The target is RuvA from Thermotogaceae, a subunit of the complex that drives Holliday junction branch migration.

Target sequence: MLVAVYGEVEGIKGNVVLLRVTDFVFQIHCDSKTVQSLKAGERVRLHTHLEFNQDGFTLYGFLDEEKLEVFEKITRVSKVGHRTALKILSSVEPDEFVYMIKSGDIERLSQVPGIGRKTAERLVSELKDEEFSITFTMNREYLDAVEALTVLGFSRSEARDAVRRVFKPNMNAEQIVKEALRLLSKKV

The site is a largely hydrophobic patch of strands, including V3, V5, Y6, V21, F24, F26, F52 and F57, bordered by polar loops at T22–D23 and N53–G56. The binder has 65 residues and meets it with three helices.

Starting binder: GERERIERLLRDAEEALAEIRRLGRESESSADAARRVREFVRRSGNPWAVQLGAFLYVVEEQARQ

This is the structural model for those sequences.
């Protein structure tokens, strides 16, 4: 069930956003990337997911509908729970995740925190034929280039942004890294 | 089982939502409404249902604007 709510961030405790809406404060569980983009006092719209559990329910929140869609599809996979789905989305971008699913990249998936080899196999098997709203323009060489740049000391965010700007479908990882490094060194 | 528990939670949440709507209509201010809702929550035998009802109320109010 897709439900959006607008409010003010009253506080953040770990990965839980305390969202104030009029006279109510809701505890909304988010991935760490989402939490790191928010601050107390900020007004924000969160797309939410309800999980029913033994005690009642838990709210999960995302800044965009595409990320929520990916989260919900992950939680539908056998033996993959909501906590694991948040851990996954704290580690990879939604479009990269969908690419790894569609390409059947078990090895890369299994390196994501929260995903062992068995879980990676289940994710691919159960999600490969799903339709996602999110789009991607990447291939194996693209992801290899991002990983190479992180080994060279760039953050994954910096590496991904640089690769995205220079990427063309016929480039190999070496060409992509070379062009991305030119871009990253010019910023300095 | 779990399905029956969820259905019961949803039913109780709908009842809580109706009560929260009524309290909002009868209140003199938003501070008064908050006080009345907190008292209703304290008296409730199912606080999870009231929390869900409150969340649904808020979402509905925002969707109407």
């Amino acid at each position: 069930m897709l439900v959006a709510v607008y409010g003010e961030v009253e506080g953040i405790k770990g990965n839980v956003v305390l969202l104030r809406v009029t006279d109510f404060v809701f505890q909304i569980h988010c991935d760490s990337k989402t939490v790191q983009s928010l601050k107390a006092g900020e007004r924000v719209r969160l797309h939410t997911h309800l999980e029913f559990n033994q005690d009642g329910f838990t709210l999960y929140g995302f800044l965009d509908e595409e990320k929520l869609e990916v989260f919900e599809k992950i939680t539908r996979v056998s033996k993959v729970g909501h906590r694991t789905a948040l851990k996954i989305l704290s580690s990879v971008e939604p479009d990269e995740f969908v690419y790894m699913i569609k390409s059947g990249d078990i090895e890369r998936l299994s390196q994501v925190p929260g995903i062992g080899r068995k879980t990676a196999e289940r994710l691919v098997s159960e999600l490969k034929d799903e339709e996602f709203s999110i789009t991607f323009t990447m291939n194996r060489e693209y992801l290899d280039a991002v990983e190479a740049l992180t080994v060279l000391g760039f953050s994954r965010s910096e590496a991904r942004d640089a690769v995205r700007r220079v990427f063309k479908p016929n480039m190999n990882a070496e060409q992509i890294v070379k062009e991305a490094l030119r871009l990253l060194s010019k910023k300095v | 089982g779990e399905r029956e528990r969820i259905e019961r939670l949803l039913r109780d949440a709908e009842e809580a939502l109706a009560e929260i709507r009524r309290l909002g209509r009868e209140s003199e201010s938003s501070a008064d409404a908050a006080r009345r809702v907190r008292e209703f929550v304290r008296r409730s035998g199912n606080p999870w249902a009231v929390q869900l009802g409150a969340f649904l109320y808020v979402v509905e109010e925002q969707a109407r604007q």

All structures and binding outcomes here are computer predictions, not measurements. Each round mutates the working design, the best binder so far, and is judged against it.

Round 1. True or false: R to Y at position 5, L to W at 9, Q to E at 51 and Q to L at 62 together cost the binder some predicted binding.

Result: True, predicted binding drops, and the starting design stays. The binder's R5 and Q62 originally hydrogen-bond to the target backbone at N53 and Y6, while its L9 rests on the target's F52 and G56, and its Q51 on F57. The variant has no reliable placement, so no single mutation can be blamed.

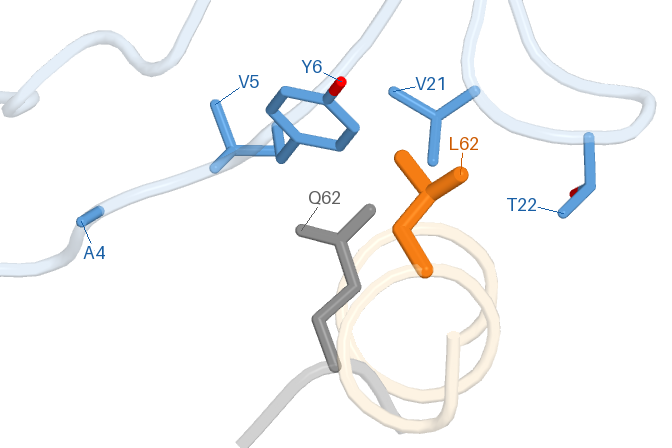
Q to L at position 62, overlaid on the earlier pose near target V5, Y6 and V21, with the old side chain gray, the new orange and target residues blue. In every panel, a dashed line is a polar contact in that particular model; a bond that most other predictions lack is treated as absent in the text.

Round 2. How would you characterise the binding outcome of A to L at position 33?

Result: Greatly improved predicted binding. Alanine here in helix 2 makes no lasting contact, whereas leucine reaches the target's F24. The binder's S30 and the backbone of its A31 also gain hydrogen bonds to the target's D23. Covering the aromatic ring probably helps seat the helix against that loop. L33 joins the working design.

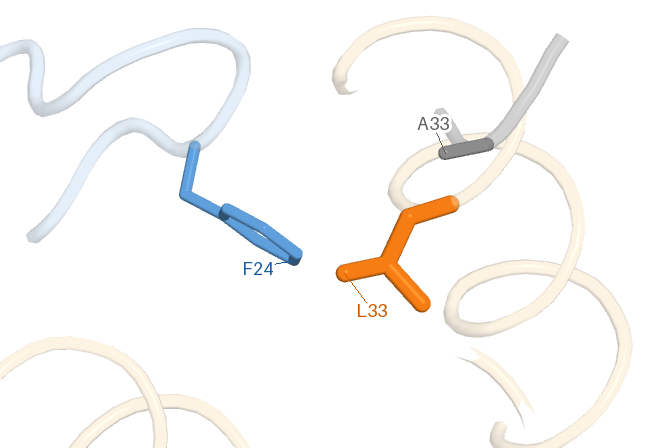
A to L at position 33, beside target F24.

Round 3. In the model, does A to L at position 54 tighten or loosen the complex?

Result: Neither; the modelled complex is about as tight. In helix 3, alanine only grazes the target's F24 and F26, and leucine sits against both. However, the binder's V58 loses its contact with F24, so gain and loss may cancel. The working design keeps A54.

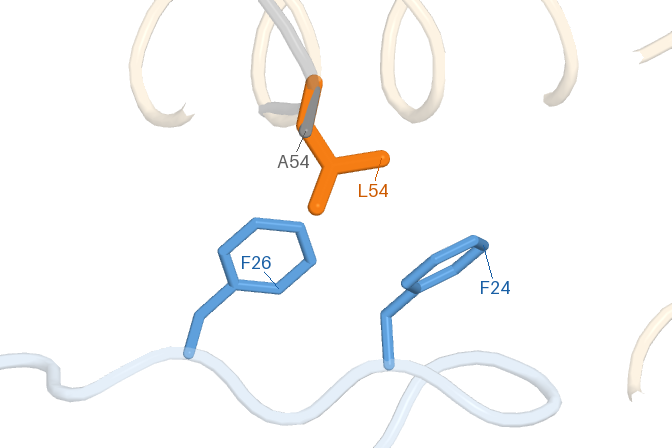
A to L at position 54, with target F24 and F26.

Round 4. What is the net effect on binding of Q to Y at position 62?

Result: A large predicted loss. Glutamine, late in helix 3, lies against the target's Y6 and hydrogen-bonds to its backbone. Tyrosine does neither and touches the target's T22 instead. The binder's R5 also loses its bond to the target's N53. The rigid ring seems unable to replace the flexible amide, and Q62 stays.

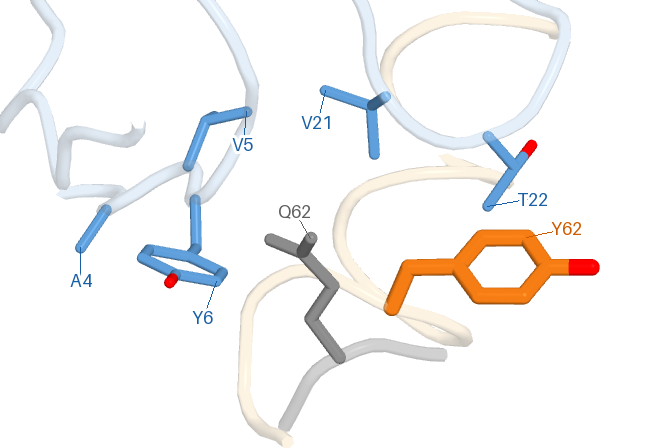
Q to Y at position 62, near target Y6, V21 and T22.

Round 5. Does a variant with L to M at position 9, A to Y at 31, Q to F at 51 and F to I at 55 bind more tightly or more loosely?

Result: Far more loosely, by prediction, and it is set aside. In the working design, F55 lies at the heart of the site, among the target's V3, V5, F26, T48 and L59. Isoleucine could leave that space underfilled, but the variant's position is too uncertain to separate this from the other mutations.

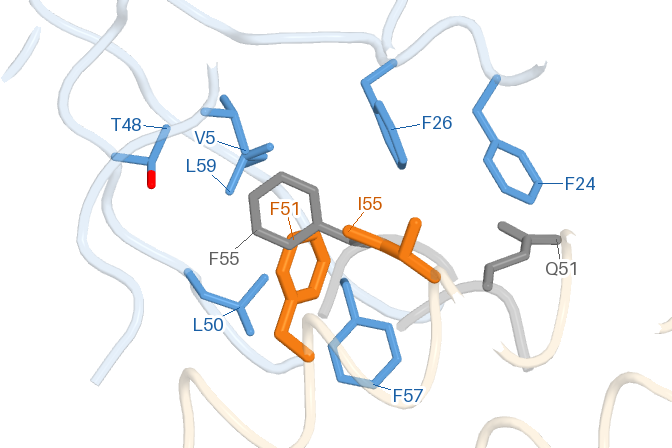
F to I at position 55 and Q to F at 51, near target V5, F26 and F57.

Round 6. True or false: Q to M at position 62 costs the binder some predicted binding.

Result: True, and the predicted loss is large. Methionine keeps the contact with the target's Y6 and adds V5 and V21, but lacks glutamine's hydrogen bond to the Y6 backbone. Tyrosine also gives up that bond, which suggests that it matters more here than extra hydrophobic contact. Q62 stays.

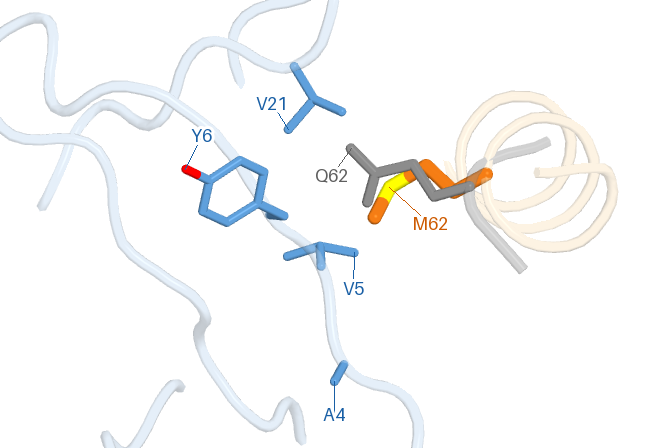
Q to M at position 62, near target V5, Y6 and V21.

Round 7. Characterise the binding outcome of A to I at position 34.

Result: Impaired predicted binding. Both side chains in this helix 2 position touch the target's D23 and F24, so the contacts do not explain the decline. A branched, oily group may sit poorly so close to the charged aspartate. The working design keeps A34.

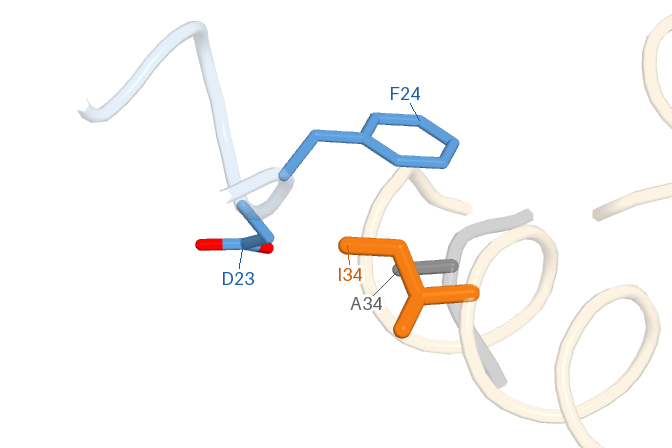
A to I at position 34, with target D23 and F24.

Round 8. Do R to K at position 5, V to L at 37, F to Y at 55 and Q to R at 62 tighten or loosen the modelled complex?

Result: They loosen it greatly in the model, and none is kept. The set alters the binder's backbone-bonding R5 and Q62, enlarges V37 beside the target's F24, and adds a hydroxyl to the central ring. Any of these could hurt, and no dependable structure emerges to show which.

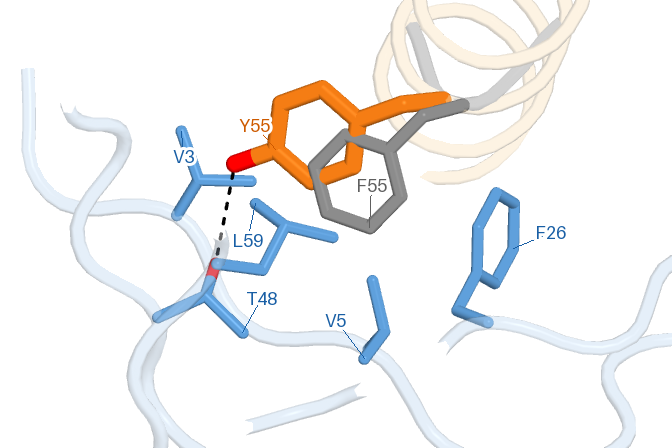
F to Y at position 55, among target V3, V5, F26, T48 and L59.

Round 9. What is the net effect of I to L at position 6, L to M at 9, V to A at 37 and V to A at 59?

Result: A large loss of predicted binding, so the working design stands. The new L6 and M9 still meet the target's F52, which the binder's L52 now touches too, and A37 still meets the target's F24. Where V59 sits firmly on the target's V3, alanine only brushes V3, A4 and V5. Trimming the valines may thin the hydrophobic packing, though neither is tested alone.

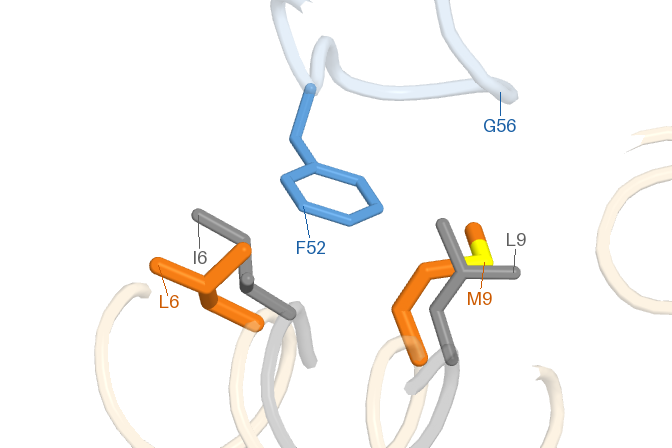
L to M at position 9 and I to L at 6, with target F52 and G56.

Round 10. Is binding tighter or looser with E to S at position 2, L to M at 9, F to Y at 55 and V to W at 58?

Result: Much looser, as predicted by the model, and the variant is dropped. The binder's E2 has no regular partner, but its V58 nestles among the target's V21, F24 and F26, where tryptophan may be too large. The model cannot settle on a placement, so this remains conjecture.

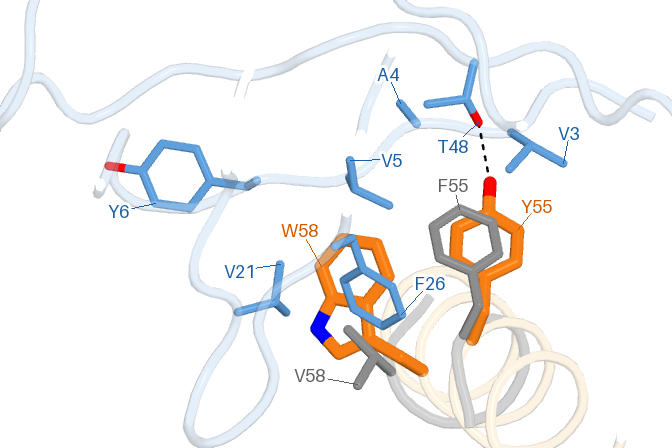
F to Y at position 55 and V to W at 58, near target V5, V21 and F26.

Round 11. True or false: S to A at position 30, A to Q at 54, F to N at 55 and V to A at 59 cost the binder some predicted binding.

Result: True, a great deal of predicted binding is lost. Alanine lacks the hydroxyl that the binder's S30 offers the target's D23, and Q54 and N55 bring polar amides to a hydrophobic face. Both are plausible costs, but the variant's contacts are unreliable. Nothing carries forward.

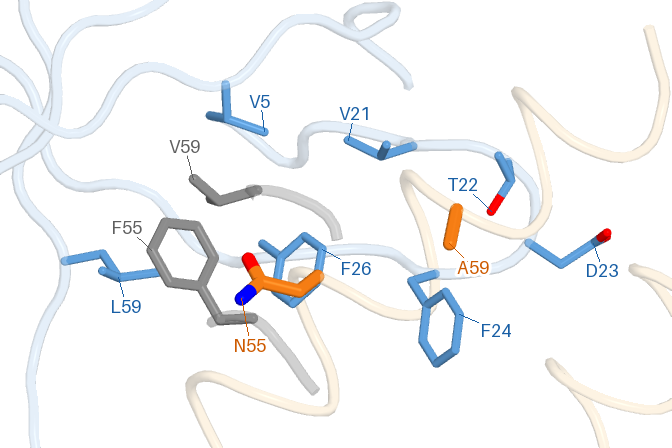
F to N at position 55 and V to A at 59, overlaid on the earlier pose near target V5, F24 and F26.

Round 12. Characterise the binding outcome of S to L at position 30, W to T at 48, F to L at 55 and V to I at 59.

Result: Severely impaired predicted binding. The binder again gives up its S30 hydroxyl and central aromatic ring, along with the W48 ring that lies on the target's D55–F57. With no trustworthy arrangement to inspect, the causes stay entangled. The working design is unchanged.

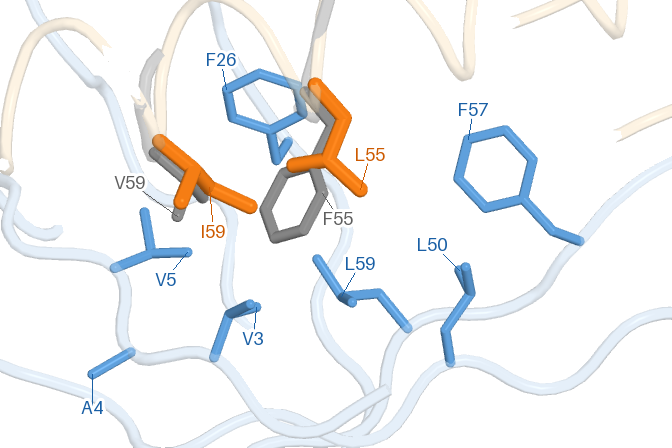
F to L at position 55 and V to I at 59, near target V3, V5 and F26.

Round 13. In the model, does V to H at position 58 tighten or loosen the complex?

Result: It loosens the modelled complex greatly. Histidine touches the same target residues as valine, V21, F24 and F26, but the binder's F55 loses contact with the target's V3. The larger, polar ring probably suits this oily pocket poorly and disturbs nearby packing. V58 stays.

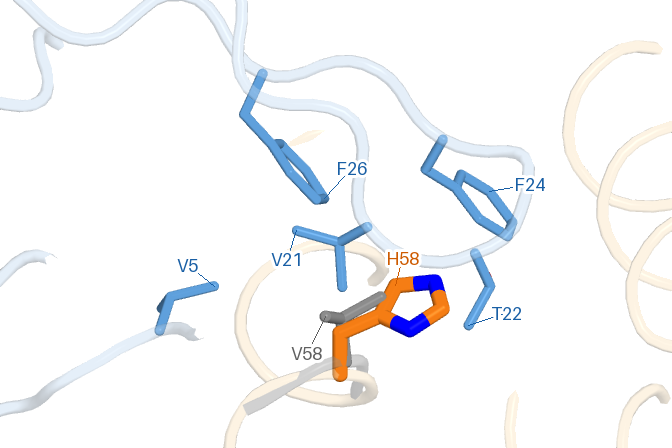
V to H at position 58, with target V21, F24 and F26.

Round 14. What is the net effect on binding of W to S at position 48?

Result: A net gain in predicted binding. Tryptophan, early in helix 3, hydrogen-bonds to the backbone of the target's D55 and leans on D55, G56 and F57. Serine keeps only the hydrogen bond. Lost packing does not explain a gain, but a small polar group may fit this loop with less strain. S48 joins the working design.

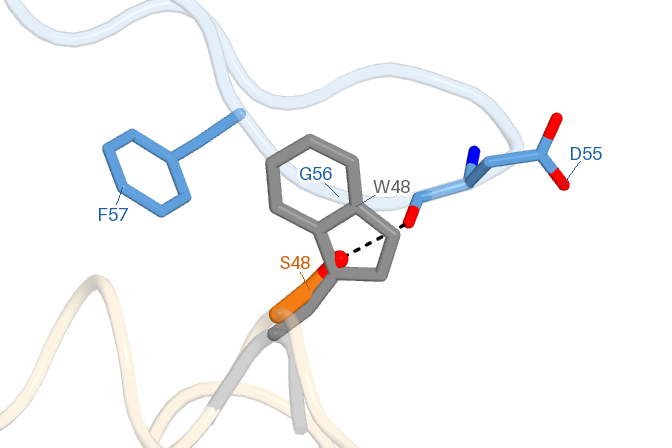
W to S at position 48, with target D55, G56 and F57.

Round 15. Does a variant with R to Y at position 21, V to K at 41, Q to M at 51 and F to W at 55 bind more tightly or more loosely?

Result: More tightly, according to the prediction, and all four mutations enter the working design. Binder positions 21 and 41 have no persistent target contact before or after. Methionine at 51 keeps the target's F57 and adds F26. Tryptophan at 55 trades the target's V3 for I28, retaining V5, F26, T48 and L59.

Nearby, the binder's A54 settles on the target's F26 and its Y57 on F24, while its L52 leaves the target's L50. Fuller hydrophobic coverage is a likely explanation, though no mutation can take the credit alone.

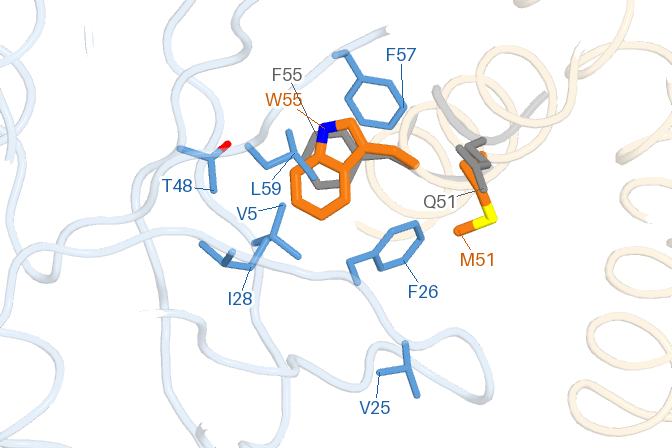
F to W at position 55 and Q to M at 51, near target F26, I28 and F57.

Round 16. True or false: L to F at position 10, A to S at 31, R to E at 38 and L to V at 52 cost the binder some predicted binding.

Result: True, predicted binding falls, and the set is not kept. The new F10 and S31 preserve their contacts with the target's F52 and D23, respectively, and position 38 still has no steady partner. V52 keeps the target's F57 and adds F52. However, the binder's S48 loses its bond to the target's D55, and its Y57 leaves F24. These indirect losses may account for the decline.

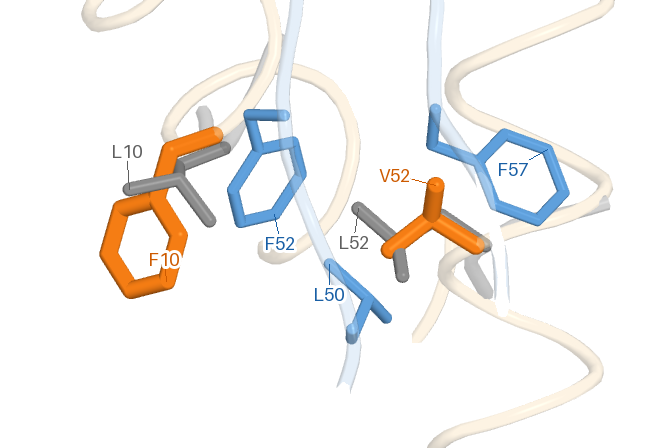
L to V at position 52 and L to F at 10, with target L50, F52 and F57.

The best design overall comes from round 15 and carries Y21, L33, K41, S48, M51 and W55. It is predicted to bind far better than the start, with a confidently modelled interface.

Final binder: GERERIERLLRDAEEALAEIYRLGRESESSADLARRVREFKRRSGNPSAVMLGAWLYVVEEQARQ

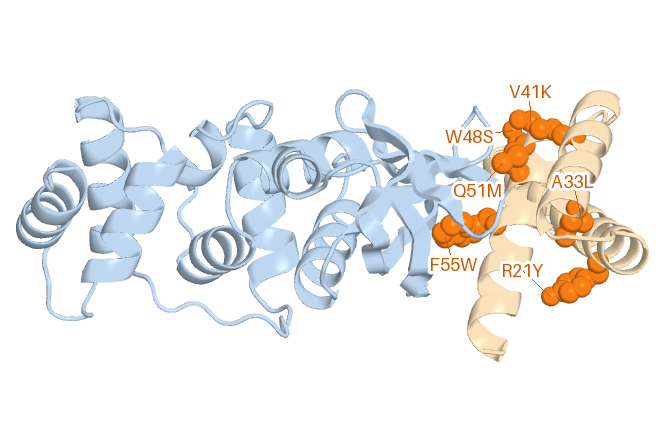
The final complex, with the target pale blue, the binder pale orange and side chains that differ from the start as orange spheres.

For this target, the predictions favor a hydrophobic centre with hydrogen bonds around its rim. The centre takes a large aromatic at binder position 55, tryptophan in the best design, with M51 and L52 over the target's F57 and compact valines at 58 and 59. Leucine at 33, the clearest single gain, joins V37 and Y57 on the target's F24, while the binder's I6, L9 and L10 cover F52.

At the rim, the predictions favor glutamine at 62 for the target's Y6 backbone and a small serine at 48 for its D55 backbone. The best design also keeps R5 bonded to the target's N53, and S30 and the A31 backbone bonded to D23.

The predictions argue against tyrosine or methionine at 62, histidine at 58 and isoleucine at 34, and leucine at 54 brings no advantage. Smaller or more polar residues at 55 also look unpromising, although they appear only alongside other mutations.